The target, a bacterial YlxR domain-containing protein: MNKQKGKRVRHIPQRTCVGCRQINDKRELVRVVRTPEGVQIDRTGKLAGRGAYLHALRSCWIKGLKGALANALKTQLSSQDQALLESFLAELPEESELEETS

The starting binder, a nanobody (VHH): DVQLVESGGGLVQAGGSLRLSCAASGFTVSEASMYWGRQAPGKGREWVSFILKDLGYIAYASSVKGRFTISRDNAKNTLYLQMNNLKPEDTALYYCAKGDGTVSKWTASWGQGTQVTVSS

Residues are numbered sequentially along each chain, not by an antibody scheme. The site on the target included a helical stretch carrying E86, S87, F88, L89, A90 and E91, and the loop that follows it through L92, P93, E94 and L98. Target strand residues V30 and I41 added nonpolar surface, and R27, R43 and R58 added positive charge. Every structure and every effect on binding described here came from computation, and none was measured.

The first trial made the substitution Y57E in the binder's CDR2, exchanging an aromatic ring for an acid. The starting design could not be placed reliably on the target, so none of its residues had known contacts. Predicted affinity was lower. The variant had no dependable pose either, and the start remained the running best.

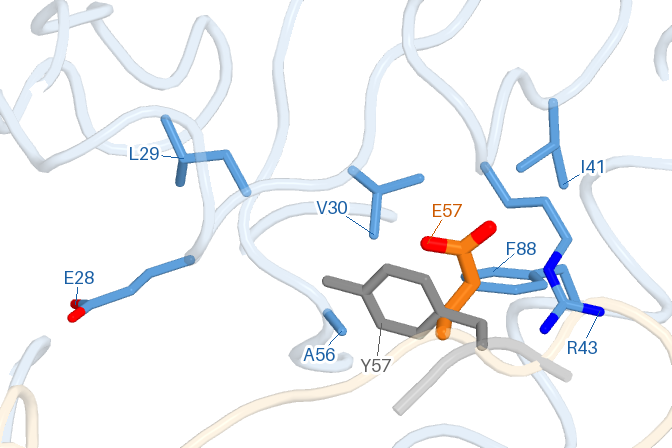
Y57E near target V30, I41, R43 and F88, with the old side chain gray, the new one orange and target residues blue. Only one of the repeated predictions is pictured each time, with dashes for its possible hydrogen bonds; the text counts only contacts that most of the models share.

Trial 2 put a long, positive side chain into CDR1 with S33K. This was predicted to be damaging. The binder's placement stayed uncertain, leaving no contacts to explain why.

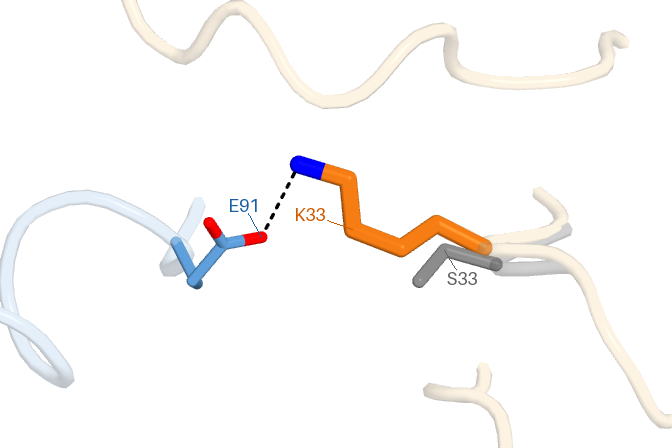
S33K beside target E91, with the old binder laid onto the new pose.

Trial 3 paired S33K with W106M, which replaced a large CDR3 ring with a flexible nonpolar chain. The pair was predicted to destabilize the complex, and again no reliable pose emerged.

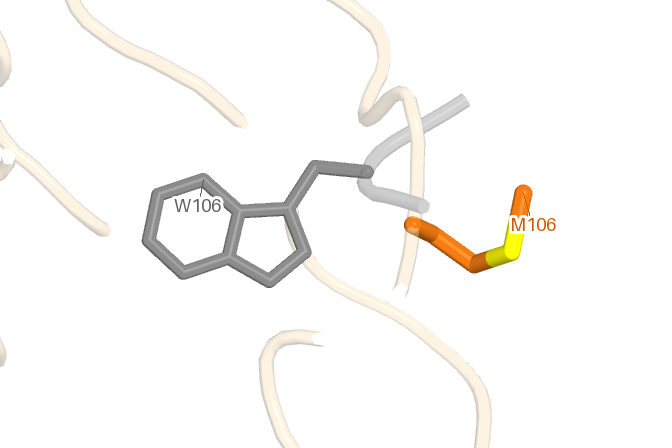
W106M, with the old binder laid onto the new pose and no target residue near enough to draw.

In trial 4, F50L traded a CDR2 aromatic for a smaller aliphatic side chain. Predicted affinity was lower than for the start, and the model was too uncertain to suggest a cause.

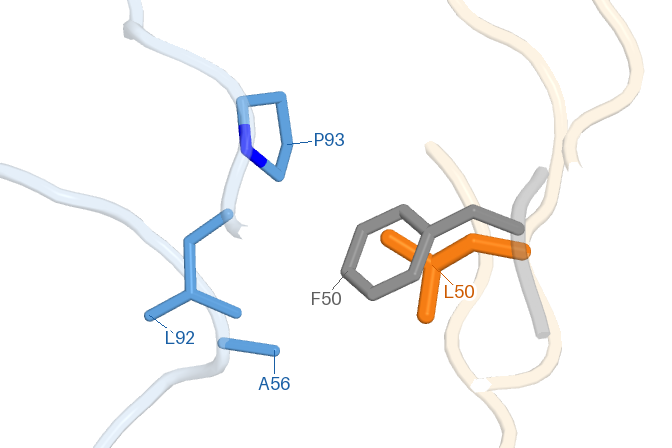
F50L with target A56, L92 and P93.

Trial 5 introduced histidines into CDR1 and CDR3 through S33H and K105H. Together they were predicted to be damaging, and the pose remained unresolved.

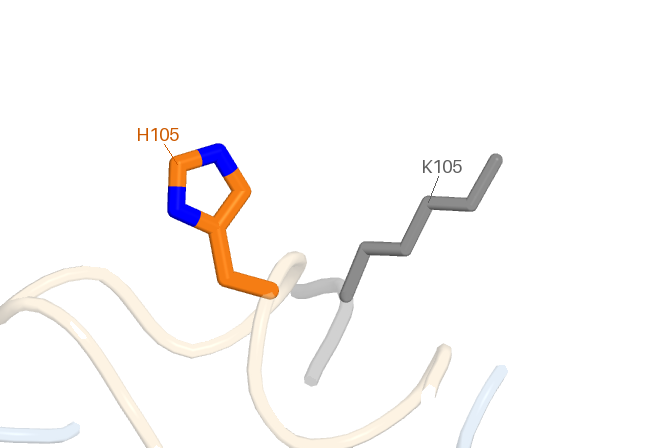
K105H, with the old binder overlaid on the new pose and no target residue within drawing range.

Trial 6 combined S33K with T102I, which replaced a polar CDR3 side chain with a nonpolar one. The combination was predicted to destabilize the complex and gave no trustworthy contacts to interpret.

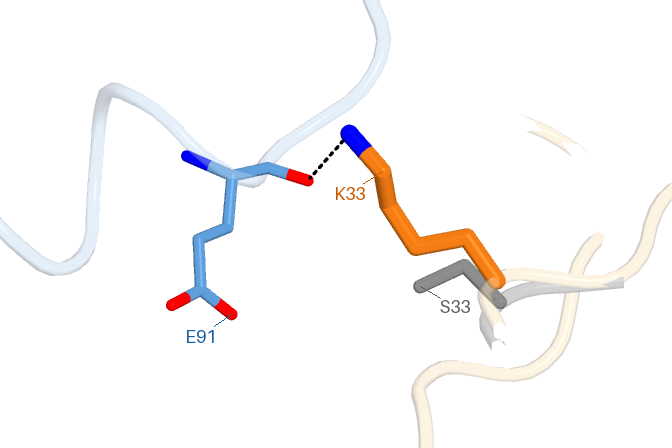
S33K and target E91, with the old binder superimposed on the new pose.

Trial 7, still working from the start, removed a CDR1 side chain with S33G and added one in CDR2 with G56N. Predicted affinity was far higher, and this variant became the running best. The binder now had a defined pose, in which its G33 grazed target E91 and its N56 made no consistent contact. Glycine may have left room for E91, or either substitution may have altered the shape of its loop, but their effects could not be separated.

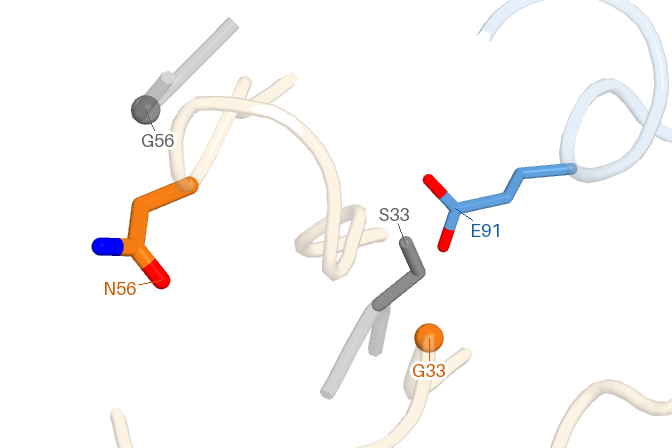
S33G and G56N with target E91.

Trial 8 changed CDR3 with G101Q and W106Y. Binder G101 had only brushed target A90, whereas W106 had hydrogen-bonded to the backbone of target E91 and lain against E91, L92, P93 and L98. The pair was predicted to be severely damaging, and the defined pose was lost. Glutamine may have crowded the target helix, or tyrosine may have been a poor stand-in for the larger indole ring.

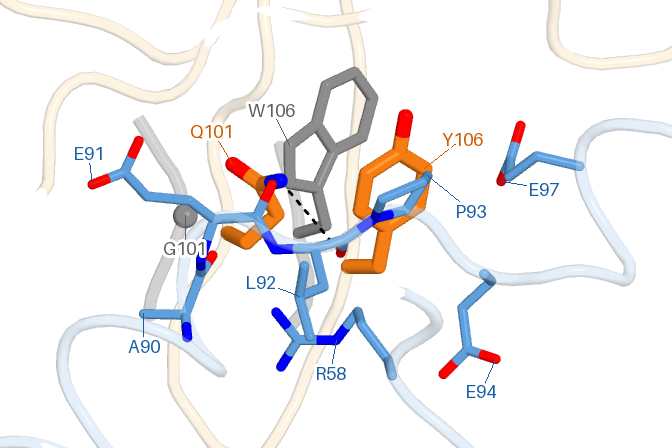
W106Y and G101Q among target R58, A90, E91, L92 and P93.

In trial 9, K105Y replaced a CDR3 lysine that had made only glancing contact with target R58. Predicted affinity was far lower, and the binder could no longer be placed reliably. So light a contact did not explain so large an effect.

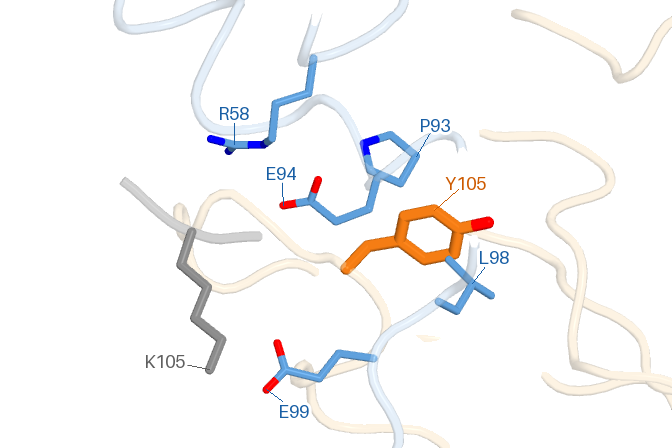
K105Y near target R58, P93, E94 and L98, with the variant laid onto the earlier design's pose.

Trial 10 made D54S in CDR2. The aspartate had rested on target F88 and hydrogen-bonded through its backbone to target E91, with the two acidic side chains close together. The substitution was predicted to be advantageous and was carried forward. Serine kept both contacts and added its own hydrogen bond to E91, while binder Y57 gained packing against target R43. Replacing a repelling charge with a neutral group was the likely benefit.

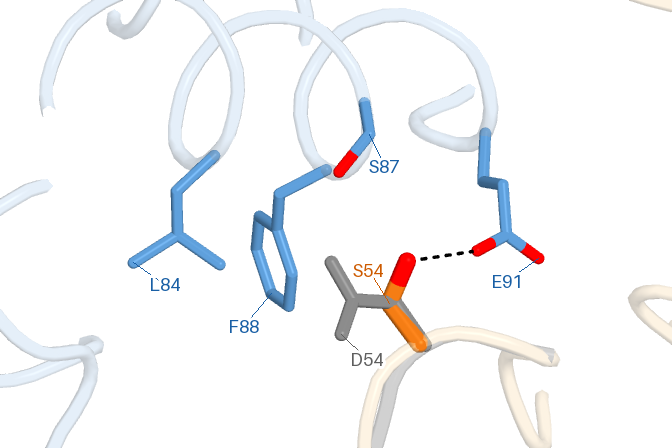
D54S with target L84, S87, F88 and E91.

Trial 11 shortened a CDR3 side chain with V103A. The valine had contacted target E86, and its backbone had hydrogen-bonded to target R58. Alanine was predicted to be tolerated, with no clear change, so the running best kept valine. The variant retained both interactions and also touched target L89, but binder Y57 lost its contact with target R43, and binder K65 its hydrogen bond to the backbone of target R27. The backbone bond at position 103, which either residue could make, may have mattered more than side-chain size.

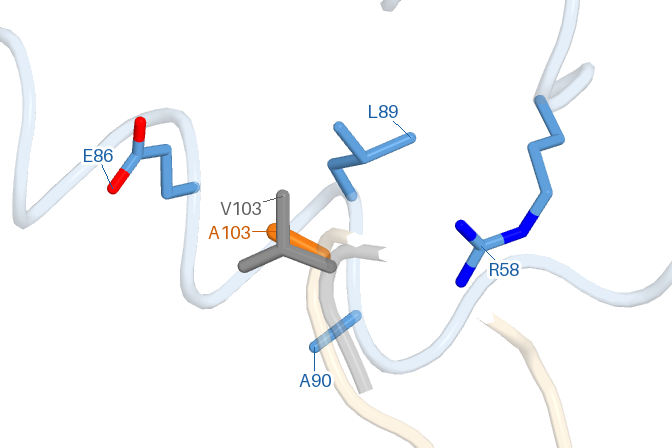
V103A with target R58, E86, L89 and A90.

Trial 12 joined K53R in CDR2 with T102P in CDR3. Both old residues had made hydrogen bonds through their backbones, K53 to target E91 and T102 to target R58. The pair was predicted to destabilize the complex. Binder R53 kept its bond, but P102 only skimmed target R58 and A90. Binder V103 also lost its packing on target E86, and binder W106 its bond to target E91. Proline restricts the backbone and lacks an amide hydrogen, so it plausibly distorted CDR3, although it was not tested alone.

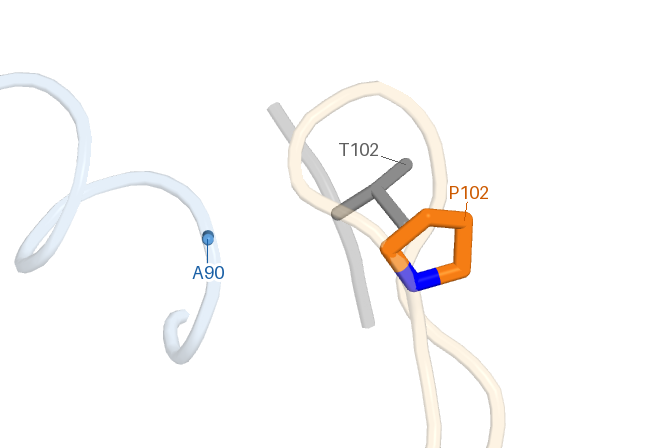
T102P beside target A90.

In trial 13, L55G removed a CDR2 side chain that had nestled against target I41 and R43, at a position whose backbone also hydrogen-bonded to R43. Predicted affinity was much lower. Glycine held no lasting contact, the pose shifted, and neighbouring binder S54 lost its interactions with target F88 and E91. Leucine probably served as a nonpolar anchor, and a flexible glycine could not hold the loop in place.

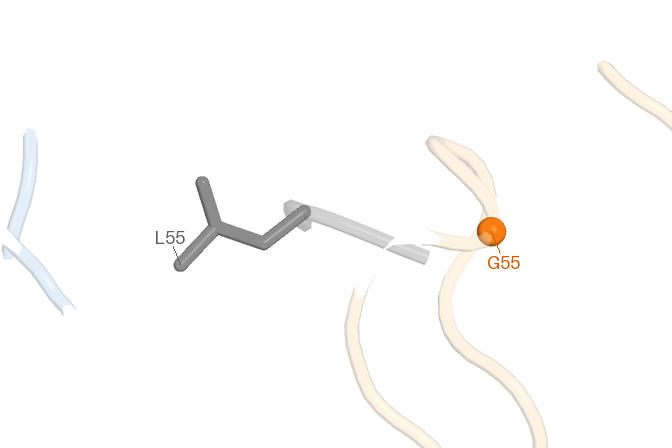
L55G, with the old binder laid onto the new pose and no target residue close enough to show.

Trial 14 made W106K in CDR3. In the running best, this tryptophan lay against target R58, E91, L92 and P93 and hydrogen-bonded to the E91 backbone. Lysine was predicted to be damaging. It lost those interactions and brought a positive charge near target R58. Binder T102 and V103 both lost their backbone bonds to that arginine, and V103 left target E86, although binder framework residue R45 gained contact with target E97. Repulsion and lost packing likely combined to loosen CDR3.

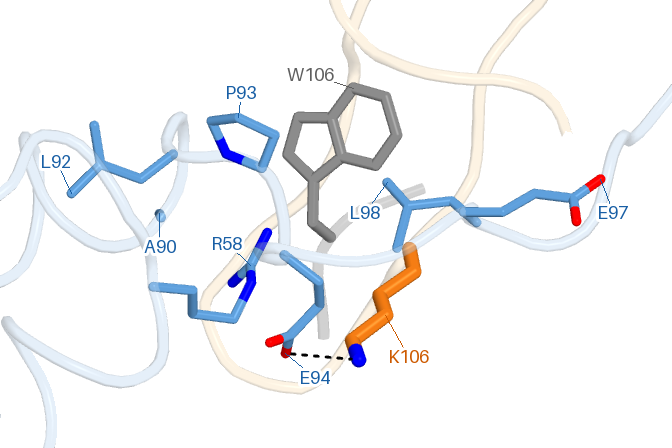
W106K with target R58, L92, P93 and E97.

Trial 15 replaced the same tryptophan, with the same contacts, through W106Y alone. Predicted affinity was lower. Tyrosine still packed against target R58, L92 and P93 but neither touched nor bonded to E91, suggesting that the size and shape of the indole mattered beyond being aromatic. The drop was smaller than in trial 8, which hinted that G101Q had contributed there, though the two backgrounds differed at binder position 54.

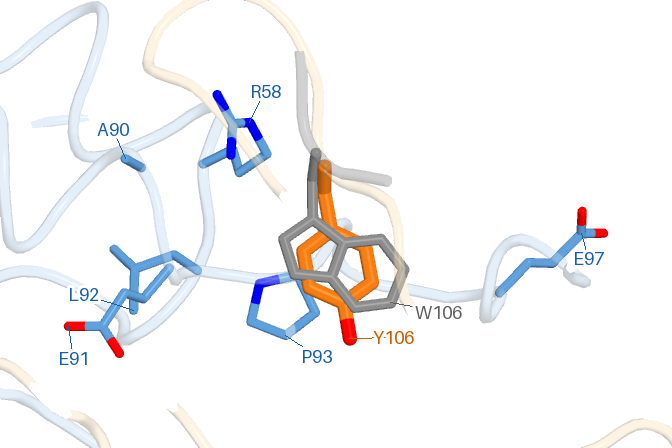
W106Y with target R58, E91, L92 and P93.

Trial 16 lengthened a CDR2 side chain with S54Q. Serine had touched target F88 and hydrogen-bonded to target E91 through both backbone and side chain. Predicted affinity was essentially unchanged, and serine stayed. Glutamine kept the F88 contact and the backbone bond, and gave up the side-chain bond to E91 for packing and a hydrogen bond with target S87. The exchange appeared to be roughly even.

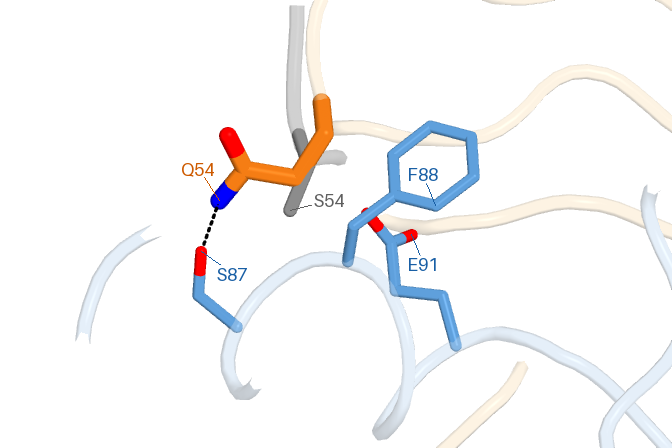
S54Q with target S87, F88 and E91.

In trial 17, S54V put a branched nonpolar residue in place of that serine, next to target F88 and E91. It was predicted to stabilize the complex and entered the running best. Valine kept the backbone bond to E91 and packed against target S87 and F88, so a side-chain hydrogen bond was evidently dispensable. Taken together, the variants here suggested that shedding the negative charge helped, and that a compact hydrophobic group suited the F88 surface better than a polar one.

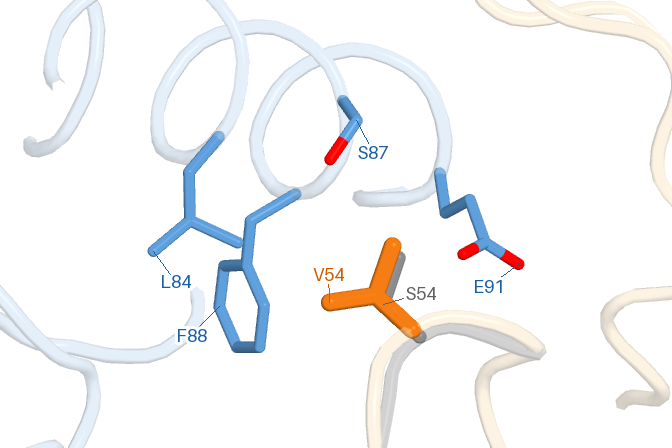
S54V with target L84, S87, F88 and E91.

The best design overall carried S33G, D54V and G56N relative to the start, with a confidently modelled interface and far higher predicted affinity: DVQLVESGGGLVQAGGSLRLSCAASGFTVSEAGMYWGRQAPGKGREWVSFILKVLNYIAYASSVKGRFTISRDNAKNTLYLQMNNLKPEDTALYYCAKGDGTVSKWTASWGQGTQVTVSS

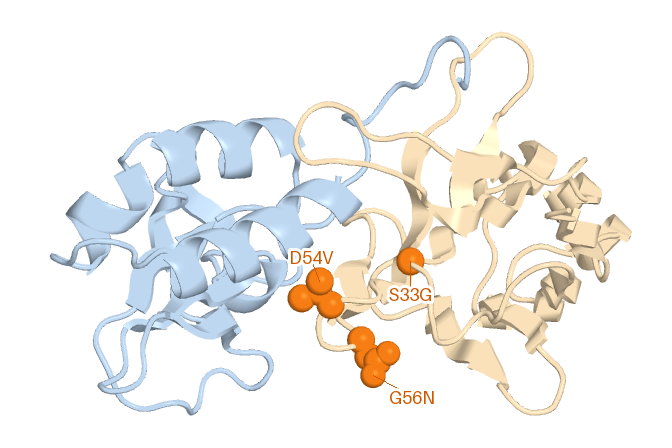
The final complex, with the target pale blue, the binder pale orange and the side chains that differ from the start as orange spheres.

The predictions favored a binder that covered the target's nonpolar patches and met its charged residues largely through backbone hydrogen bonds. In CDR2, that meant leucine at 55 against target I41 and R43, tyrosine at 57 across target V30, I41, R43 and F88, and a small nonpolar residue at 54 against target S87 and F88. Around target L92, P93 and L98 they favored aromatic side chains, with tryptophan preferred at binder position 106 and accompanied by Y35, W47, F50 and W110. The backbones of binder residues 53 and 54 held target E91, and those of 102 and 103 held target R58, with either valine or alanine serving at 103. Binder G33 and N56 were favored as a pair.

The predictions disfavored like charges, whether an acid at binder position 54 near target E91 or a lysine at 106 near target R58. They also argued against glycine at binder position 55, tyrosine at 105 and, less certainly because each was tested only with a second substitution, glutamine at 101 and proline at 102.